The surface covered here is a patch of helix and loop rich in arginine. It belongs to a response regulator from Methanoregula sp., and the sequence shown may be one domain of a larger protein. Response regulators are the receiving partners in two-component signalling.

Target sequence: MSTILLIDDNIYVVEVFLEMLRQGGYSASAAYGGEECLKILKNEVPDLILLDIMMEPMDGWETLEKIKGEITTAQIPVIMLTSKHVTPAEMEKYGKYIEDYVLKPVTNIQLCNVIEHVFQRQQSIQTSVDRAMRRGVHFGVAKEYAILSRSIDINKRFLNIFKTRYILDNSNIDTIDSIGRTLEKLDATLRFQKTRLQQIEEEIKVT

The helical part runs from Gln120 to Arg135. It presents polar residues at one end, then Asp130, Arg131, Arg134 and Arg135. A loop follows (Gly136, Val137, His138), then Phe139, and the chain's tail (Glu203 to Thr207) lies alongside. The binder is an antibody Fv, numbered sequentially along each chain.

Starting binder: VH: EVQLVQSGAEVKKPGASVKVSCKASGYTNNNHLTYWVRQAPGQGLEWIGEIIPFDDYENFNEKFKSRATLTVDTSTSTAYLELSSLRSEDTAVYYCARVSEVDYWGQGTLVTVSS VL: DIQMTQSPSSLSASVGDRVTITCKASQNIKSRLAWFQQKPGKAPKGLIRSADDLESGVPSRFSGSGSGTDFTLTISSLQPEDFATYYCQQLYSDDDTFGQGTKVEIK

Structure prediction before any mutation:
């Protein structure tokens, strides 16, 4: 049974999401702020963290930095689960540290699907790394494959998020221009990453 | 710390089957590649096959492909090698190993095939 | 399929000696070769992956080199605990093969 730690300072939100997670078949617990999260992580290592951004005195981004700054917790996958819309600046600064960015409200089915996608991605990457290493591929190459595969998936998620905002949000011309530039940058990055991944996949291939 | 603990020694007659177990303890991730190697008395190492339970991946040494079966029970973290139609030349110590940054090995299981 | 030939089949050396074991593949395997150590009555232990990549926890006196068909395991200063049989293994093809082993005895 996979374990999930939910971080949100709103007691009523926590109760709702804990029930959703338990009905989805997860072992779920909560922390009601960033400091409590870090205290729990000294004694427990969950399989995944759901992290809200709008918390005080330590917000979700600062909490994420502290989680990723410790070797014992840095490998825990983190999904942002929040009512705050991501900005291009936040994506550039924090995007490589998270597995997904999910806006509230979210249904039971949607939440469980996002979590399952992250677990399936982790297992698929691990399988590919194991097979590559078992075929004598250098660990550094296998590690690059893993990092790149994850990064491509995250960038595809951000591309979809910002495309939706670009199409639907016409209330501020400066915001639209910034989103447009972000979309161009993401698309260029994804093209480069996909080409590099193909090169690595050929290097891993035996025949 | 991960340990692989294998089942005890077996004595079998020619034509029988044997099933060797390999249980992981202290480690909860069951989705790593497990592979099997054997060593006949006074001989070198011989690869048998490998399995990943997550995506139904299997690969076998052609020599064993018709007689060997690999399975994993993910609920108990236990891998199994079953070898059928045993012959005297199948007498060996059978090892399991799991792929990681540093591979983990079981202690070995002696299978003796004699009439 | 791919044949792996080790030499020598055995050797004797003194503590502190530099020991070299070679492994030759019947065809190009790039750098997809591993080295293992096995002590009597024990499971094999991985030493080197990808021809030259020392596994974690393995003493730095062990090193590997080579690519293509010719590979070498070197012990720069032999220690009493290094008496063992050493195996190479090709991992290039789907049907792994081990070399026949090299027994190292300490005088």
């Amino acid at each position: 049974m996979s374990t999930i730690l939910l971080i949100d300072d709103n007691i009523y939100v926590v109760e709702v999401f804990l029930e959703m997670l338990r009905q989805g078949g997860y072992s779920a617990s909560a922390a009601y702020g960033g400091e409590e999260c870090l205290k729990i992580l000294k004694n427990e290592v969950p399989d995944l963290i759901l992290l809200d951004i709008m918390m005080e005195p330590m917000d979700g981004w600062e909490t994420l930095e502290k989680i990723k700054g410790e070797i014992t917790t840095a490998q825990i996958p983190v999904i942002m689960l929040t009512s705050k819309h991501v900005t291009p600046a936040e994506m550039e600064k924090y995007g490589k540290y998270i597995e997904d960015y999910v806006l509230k409200p979210v249904t039971n089915i949607q939440l469980c699907n996002v979590i399952e996608h992250v677990f399936q991605r982790q297992q698929s990457i691990q399988t590919s790394v194991d097979r590559a290493m078992r075929r004598g591929v250098h660990f550094g190459v296998a590690k690059e494959y893993a990092i790149l595969s994850r990064s491509i998936d995250i960038n595809k998620r951000f591309l979809n998020i910002f495309k939706t905002r670009y199409i639907l949000d016409n209330s501020n011309i400066d915001t639209i221009d910034s989103i447009g530039r972000t979309l161009e940058k993401l698309d260029a990055t994804l093209r480069f990453q996909k080409t590099r991944l193909q090169q690595i996949e050929e290097e891993i291939k035996v025949t | 710390e991960v340990q692989l603990v294998q089942s005890g020694a077996e004595v079998k007659k020619p034509g029988a089957s044997v099933k060797v177990s390999c249980k992981a303890s202290g480690y909860t991730n069951n989705n790593h590649l497990t592979y099997w190697v054997r060593q006949a008395p006074g001989q070198g190492l011989e690869w048998i096959g490998e399995i990943i339970p997550f995506d139904d991946y299997e690969n076998f040494n052609e020599k064993f492909k018709s007689r060997a079966t690999l399975t994993v029970d993910t609920s108990t973290s236990t891998a199994y090698l079953e070898l059928s139609s045993l012959r005297s030349e199948d007498t060996a110590v059978y090892y399991c190993a799991r792929v990681s940054e540093v591979d983990y090995w079981g202690q070995g299981t002696l299978v003796t095939v004699s009439s | 399929d791919i044949q792996m030939t080790q030499s020598p089949s055995s050797l004797s050396a003194s503590v502190g000696d530099r020991v070299t074991i070679t492994c030759k593949a019947s065809q190009n395997i790039k750098s997809r070769l591993a080295w293992f150590q096995q002590k009597p009555g024990k499971a094999p232990k991985g030493l080197i992956r990808s021809a030259d990549d020392l596994e974690s926890g393995v003493p730095s006196r062990f090193s590997g080199s080579g690519s293509g068909t010719d590979f070498t395991l070197t012990i720069s200063s032999l220690q009493p605990e290094d008496f063992a049989t050493y195996y190479c293994q090709q991992l290039y093809s789907d049907d792994d093969t081990f070399g026949q082993g090299t027994k190292v005895e300490i005088k």

In the starting model, VH lies over the helix. VH Glu50 and VL Asp96 form salt bridges with target Arg134 and Arg135, while VH Phe54 rests on Gln120 and Gln123. VL covers the loop, where VL Ser50 hydrogen-bonds to the backbone of Gly136 and His138. Structures and outcomes alike are computed; no laboratory measurement of affinity supports them. Each mutant is compared with the baseline, meaning the best design so far.

### VH Glu101 to Asp

VH Glu101 sits in CDR-H3 and lies against target Phe139. The swap keeps the negative charge but shortens the side chain by one carbon.

The mutant ranks worse, so the baseline keeps Glu101. The model gives no reliable placement for Asp101 against the target. A likely reason is reach: the shorter side chain may not cover Phe139 as Glu does.

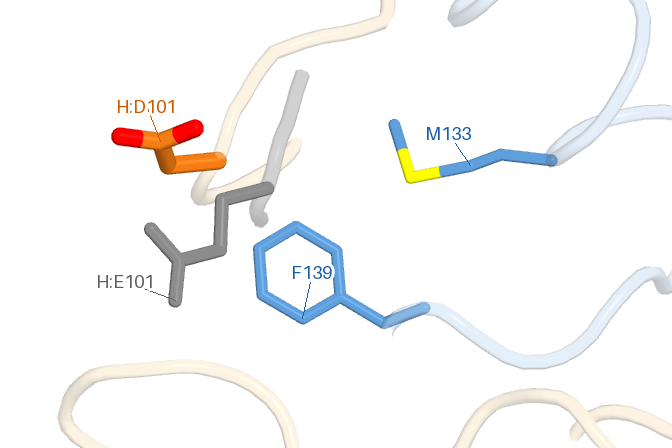
VH Glu101 to Asp beside target Met133 and Phe139, with the old side chain gray, the new one orange and the target's residues blue. Each close-up shows one of several predicted models, with close polar atoms joined by dashes; only those that persist from model to model count as bonds in the text.

### VH Glu101 to Gln

The same position is tried again, with Glu101 still touching Phe139. Gln nearly matches Glu in size but carries no charge.

Predicted affinity decreases by a large margin, and Glu101 stays. Gln101 has no dependable placement either. Since size is almost unchanged, the negative charge probably matters here, although the contacts show no charged partner that would explain why.

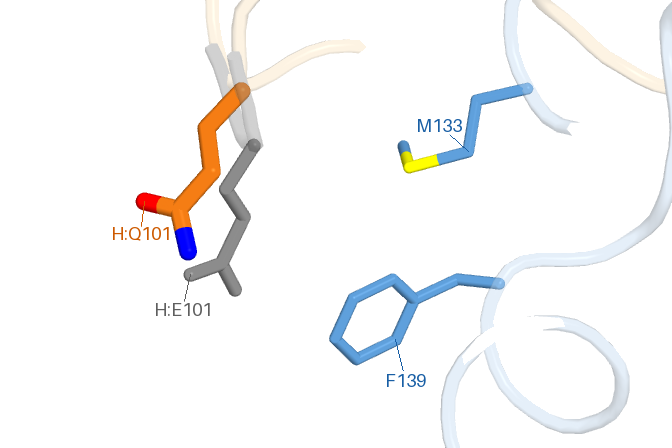
VH Glu101 to Gln, drawn with target Met133 and Phe139.

### VH Tyr35 to Leu

VH Tyr35, in CDR-H1, packs its ring against target Arg134. Leu is smaller, purely nonpolar and not aromatic.

The swap is computed to be favorable, and Leu35 joins the baseline. Yet Leu35 only grazes Arg134. Nearby, VH Glu50 now packs on Arg134 but gives up its salt bridge with Arg135, VH Val99 loses Asp130, and VL Leu91 loses Arg134. The contacts thus don't explain the gain; perhaps a smaller, nonpolar side chain simply suits this spot better.

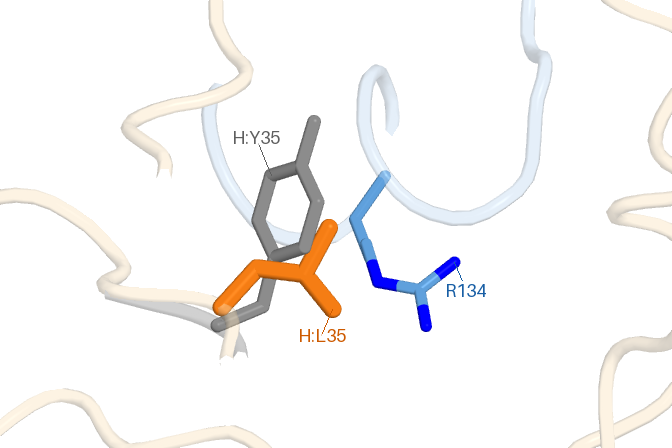
VH Tyr35 to Leu, with target Arg134.

### VL Ser50 to Asn

VL Ser50, in CDR-L2, hydrogen-bonds through its side chain to the backbone of target Gly136, Val137 and His138, and also packs on His138. Asn is polar too, but bulkier.

The predicted effect is strongly negative, and Ser50 remains. Asn50 has no settled position in the model, so none of Ser50's contacts can be counted on. The larger side chain may not fit where the small hydroxyl of Ser does.

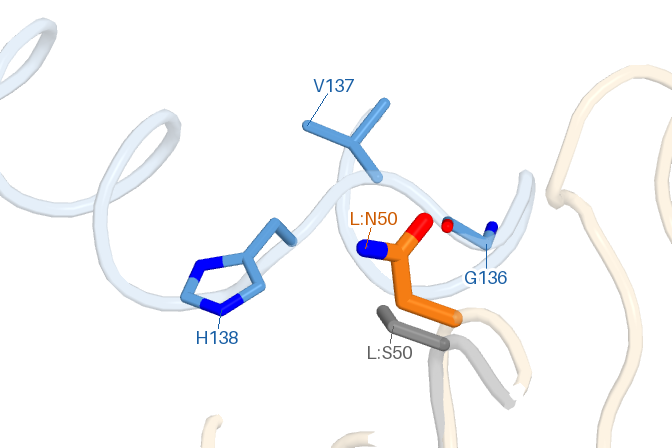
VL Ser50 to Asn at the target loop of Gly136, Val137 and His138.

### VH His32 to Arg

VH His32, in CDR-H1, packs on target Gln126 and hydrogen-bonds to Asp130. Arg is longer and carries a full positive charge.

The mutant is a better predicted binder and becomes the baseline. Arg32 keeps Gln126, packs on Asp130 and forms a salt bridge with it. Pairing a positive side chain with this acidic residue is the likely source of the gain.

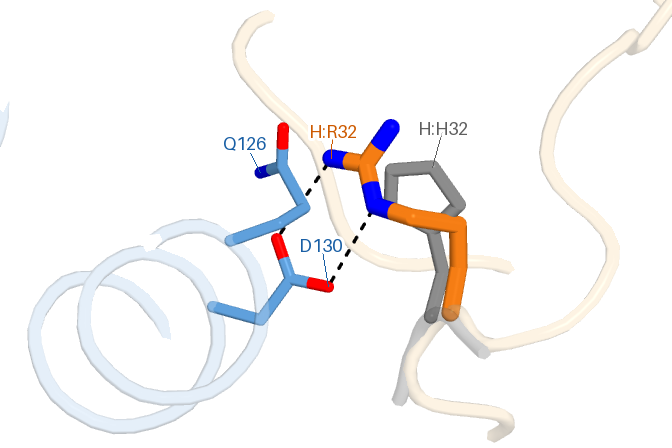
VH His32 to Arg, facing target Gln126 and Asp130.

### VH Tyr57 to Phe

VH Tyr57, in CDR-H2, packs on target Arg131. Phe keeps the aromatic ring and drops the hydroxyl.

The two designs rank about the same, and Tyr57 is retained. Phe57 packs on Arg131 just as Tyr did. The ring probably does the work here, since the hydroxyl has no recorded contact with the target.

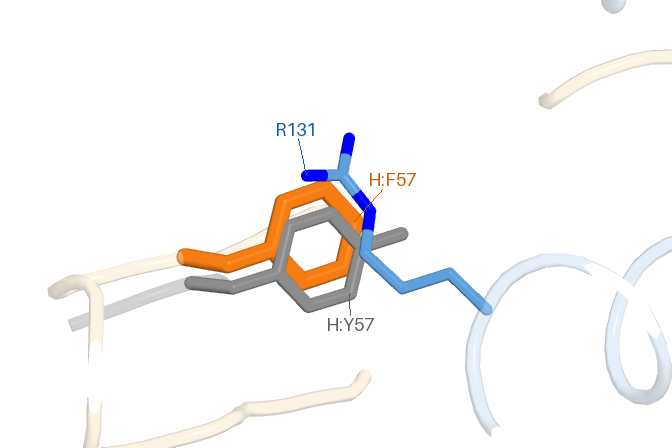
VH Tyr57 to Phe, against target Arg131.

### VH Arg32 to Lys

The baseline's Arg32 packs on target Gln126 and Asp130 and holds a salt bridge with Asp130. Lys is also positive, but it ends in a simple amine instead of Arg's broad, flat group.

This mutant ranks far worse, so Arg32 stays. Lys32 keeps the salt bridge but loses the packing on both residues. Farther away, VL Arg32 and VL Ser50 lose hydrogen bonds to the backbone of Arg135 and His138, and VL Arg49 loses Met133. Charge alone seems insufficient; the broader end of Arg probably contributes too.

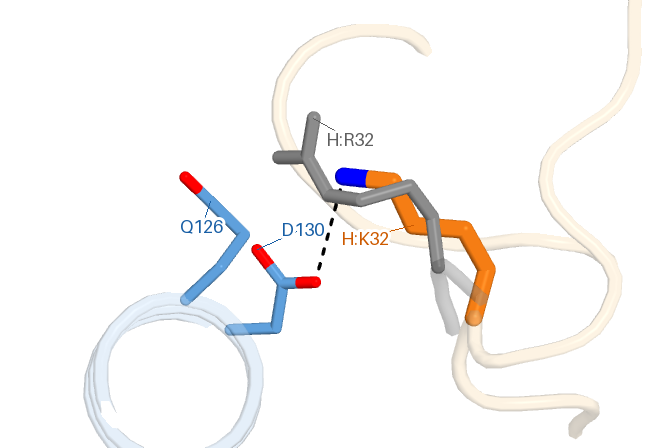
VH Arg32 to Lys, with target Gln126 and Asp130.

### VL Leu91 to Val

VL Leu91, in CDR-L3, packs on target Arg135 and Gly136. Val is also nonpolar, but shorter.

Predicted affinity is essentially unchanged, and Leu91 is kept. Val91 still packs on Arg135 and adds a hydrogen bond to it from its own backbone, while the contact with Gly136 goes, as does VL Arg49's with Met133. These small gains and losses may roughly cancel.

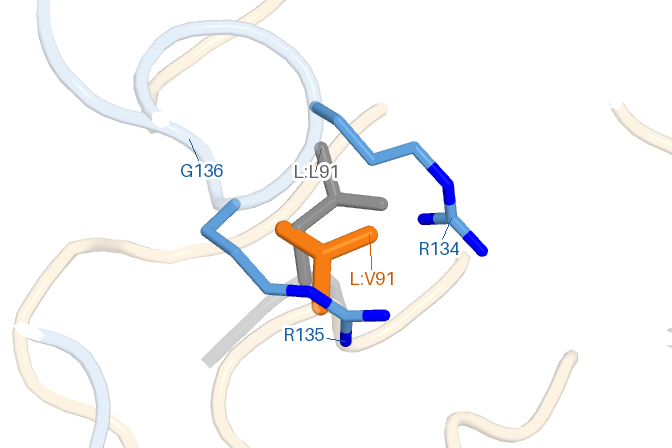
VL Leu91 to Val, near target Arg134, Arg135 and Gly136.

### VH Ile52 to Gln

VH Ile52, in CDR-H2, packs on target Thr127 and Arg131. Gln replaces a greasy side chain with a polar one that can hydrogen-bond.

Predicted affinity increases, and Gln52 is carried forward. It still packs on Thr127 and Arg131 and now hydrogen-bonds to Asp130 and Arg131, while VH Phe54 gains contact with Thr127. A polar side chain likely suits these polar and charged neighbors better than Ile, which could only pack.

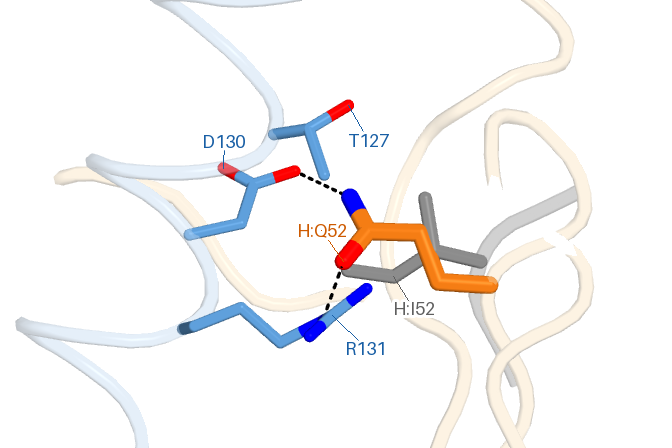
VH Ile52 to Gln, above target Thr127, Asp130 and Arg131.

### VL Asp52 to Asn

VL Asp52, in CDR-L2, has no steady contact with the target. Asn is almost the same size but neutral.

The swap is computed to be neutral, and Asp52 stays. Asn52 makes only a glancing contact with target His138. With so little touching before or after, a small effect is unsurprising.

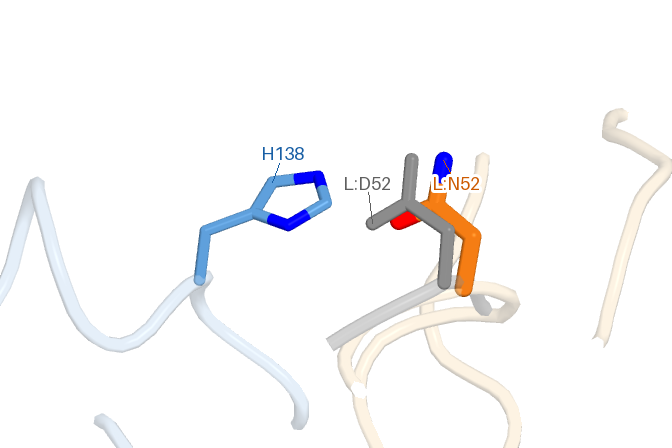
VL Asp52 to Asn, with target His138.

### VH Glu50 to Tyr

VH Glu50, in CDR-H2, packs on target Arg134 and forms a salt bridge with it. Tyr trades the negative charge for a large aromatic ring.

The mutant is a much poorer predicted binder, and the baseline holds on to Glu50. Tyr50 still packs on Arg134, but the salt bridge is gone. VH Arg32 gains packing on Asp130, while VH Val99 loses Arg134. Loss of the charge facing Arg134 is the likely cause.

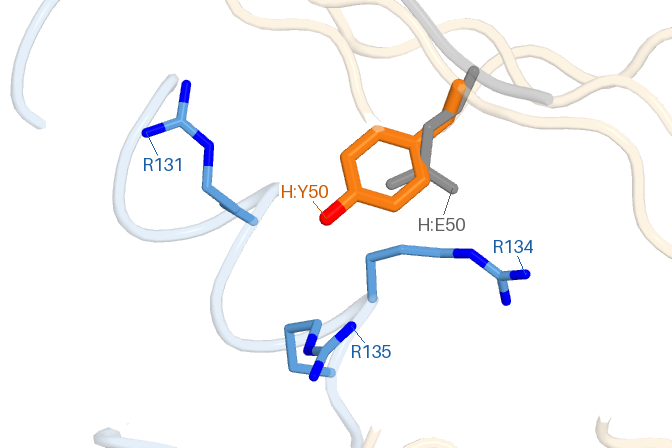
VH Glu50 to Tyr, among target Arg131, Arg134 and Arg135.

### VL Ser93 to Arg

VL Ser93, in CDR-L3, hydrogen-bonds to target Arg135 through its backbone. Arg brings a long, positive side chain to an area already rich in arginine.

The ranking hardly moves, and Ser93 remains. Arg93 makes the same backbone hydrogen bond, and its side chain adds no recorded contact. VH Val99 loses Arg134 and VL Tyr92 loses Thr207. The preserved backbone bond may be why the swap is tolerated.

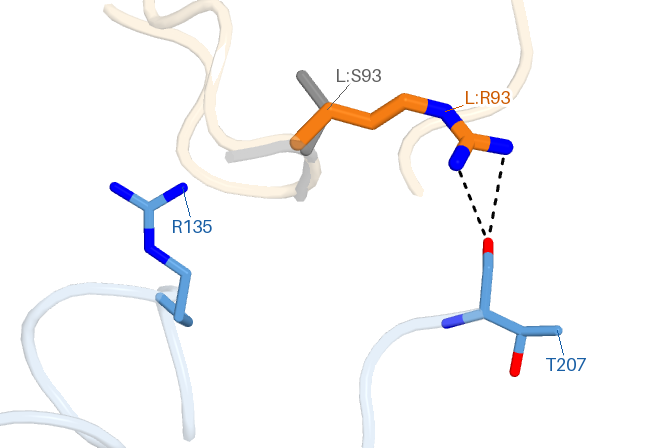
VL Ser93 to Arg, near target Arg135 and Thr207.

### VH Arg32 to Gln

VH Arg32 packs on target Gln126 and forms its salt bridge with Asp130. Gln is polar but shorter and uncharged.

The predicted effect is negative and large, so Arg32 stays in place. Gln32 barely reaches Asp130. VH Leu33 loses both its backbone hydrogen bond to Asp130 and its packing there, and VH Gln52 loses its hydrogen bond to the same residue; VL Leu91 gains Arg134. Without a positive charge, the binder's hold on Asp130 probably weakens.

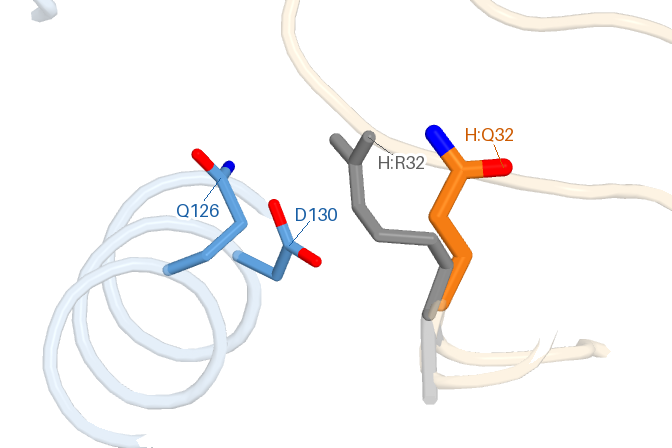
VH Arg32 to Gln, with target Gln126 and Asp130.

### VH Asp55 to Tyr

VH Asp55, in CDR-H2, forms a salt bridge with target Arg131. Tyr is much larger, aromatic and neutral.

This mutant ranks far worse, and Asp55 is kept. Tyr55 packs on Thr127 instead, and the salt bridge disappears. VH Leu33 loses its contacts with Asp130, and VH Glu50 its packing on Arg134. The new packing probably doesn't repay the lost charge pairing.

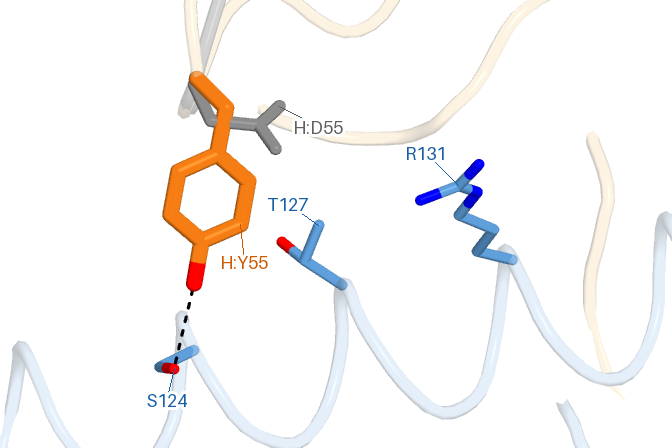
VH Asp55 to Tyr, beside target Ser124, Thr127 and Arg131.

### The best design

The overall best is the baseline carrying VH Tyr35 to Leu, VH His32 to Arg and VH Ile52 to Gln. It ranks far better than the starting design.

Final binder: VH: EVQLVQSGAEVKKPGASVKVSCKASGYTNNNRLTLWVRQAPGQGLEWIGEIQPFDDYENFNEKFKSRATLTVDTSTSTAYLELSSLRSEDTAVYYCARVSEVDYWGQGTLVTVSS VL: DIQMTQSPSSLSASVGDRVTITCKASQNIKSRLAWFQQKPGKAPKGLIRSADDLESGVPSRFSGSGSGTDFTLTISSLQPEDFATYYCQQLYSDDDTFGQGTKVEIK

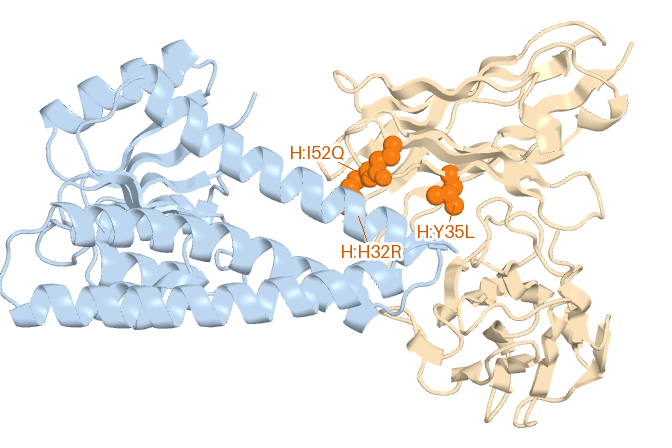
The whole final complex, with the target pale blue, the binder pale orange, and the side chains that differ from the start as orange spheres.

### What this target wants from a binder

The predictions favor charges that answer the helix. Opposite target Asp130, VH position 32 wants Arg: Lys and Gln both rank far worse, so positive charge and good packing both seem to count. Opposite Arg134 and Arg131, VH Glu50 and VH Asp55 are best left acidic; Tyr at either place is predicted to cost a lot.

VH position 52 favors a polar side chain that can pack on Thr127 and Arg131 while hydrogen-bonding. VH position 35 favors Leu over Tyr, for reasons the contacts leave open. VH position 101 favors Glu, with Asp a lesser loss than Gln. At the loop, VL position 50 favors small Ser over Asn.

Other places are more forgiving: an aromatic ring suffices at VH 57, Val can stand in for Leu at VL 91, and the single swaps tried at VL 52 and VL 93 change little. The main things to avoid are removing a charge that pairs with the helix and adding bulk at VL 50.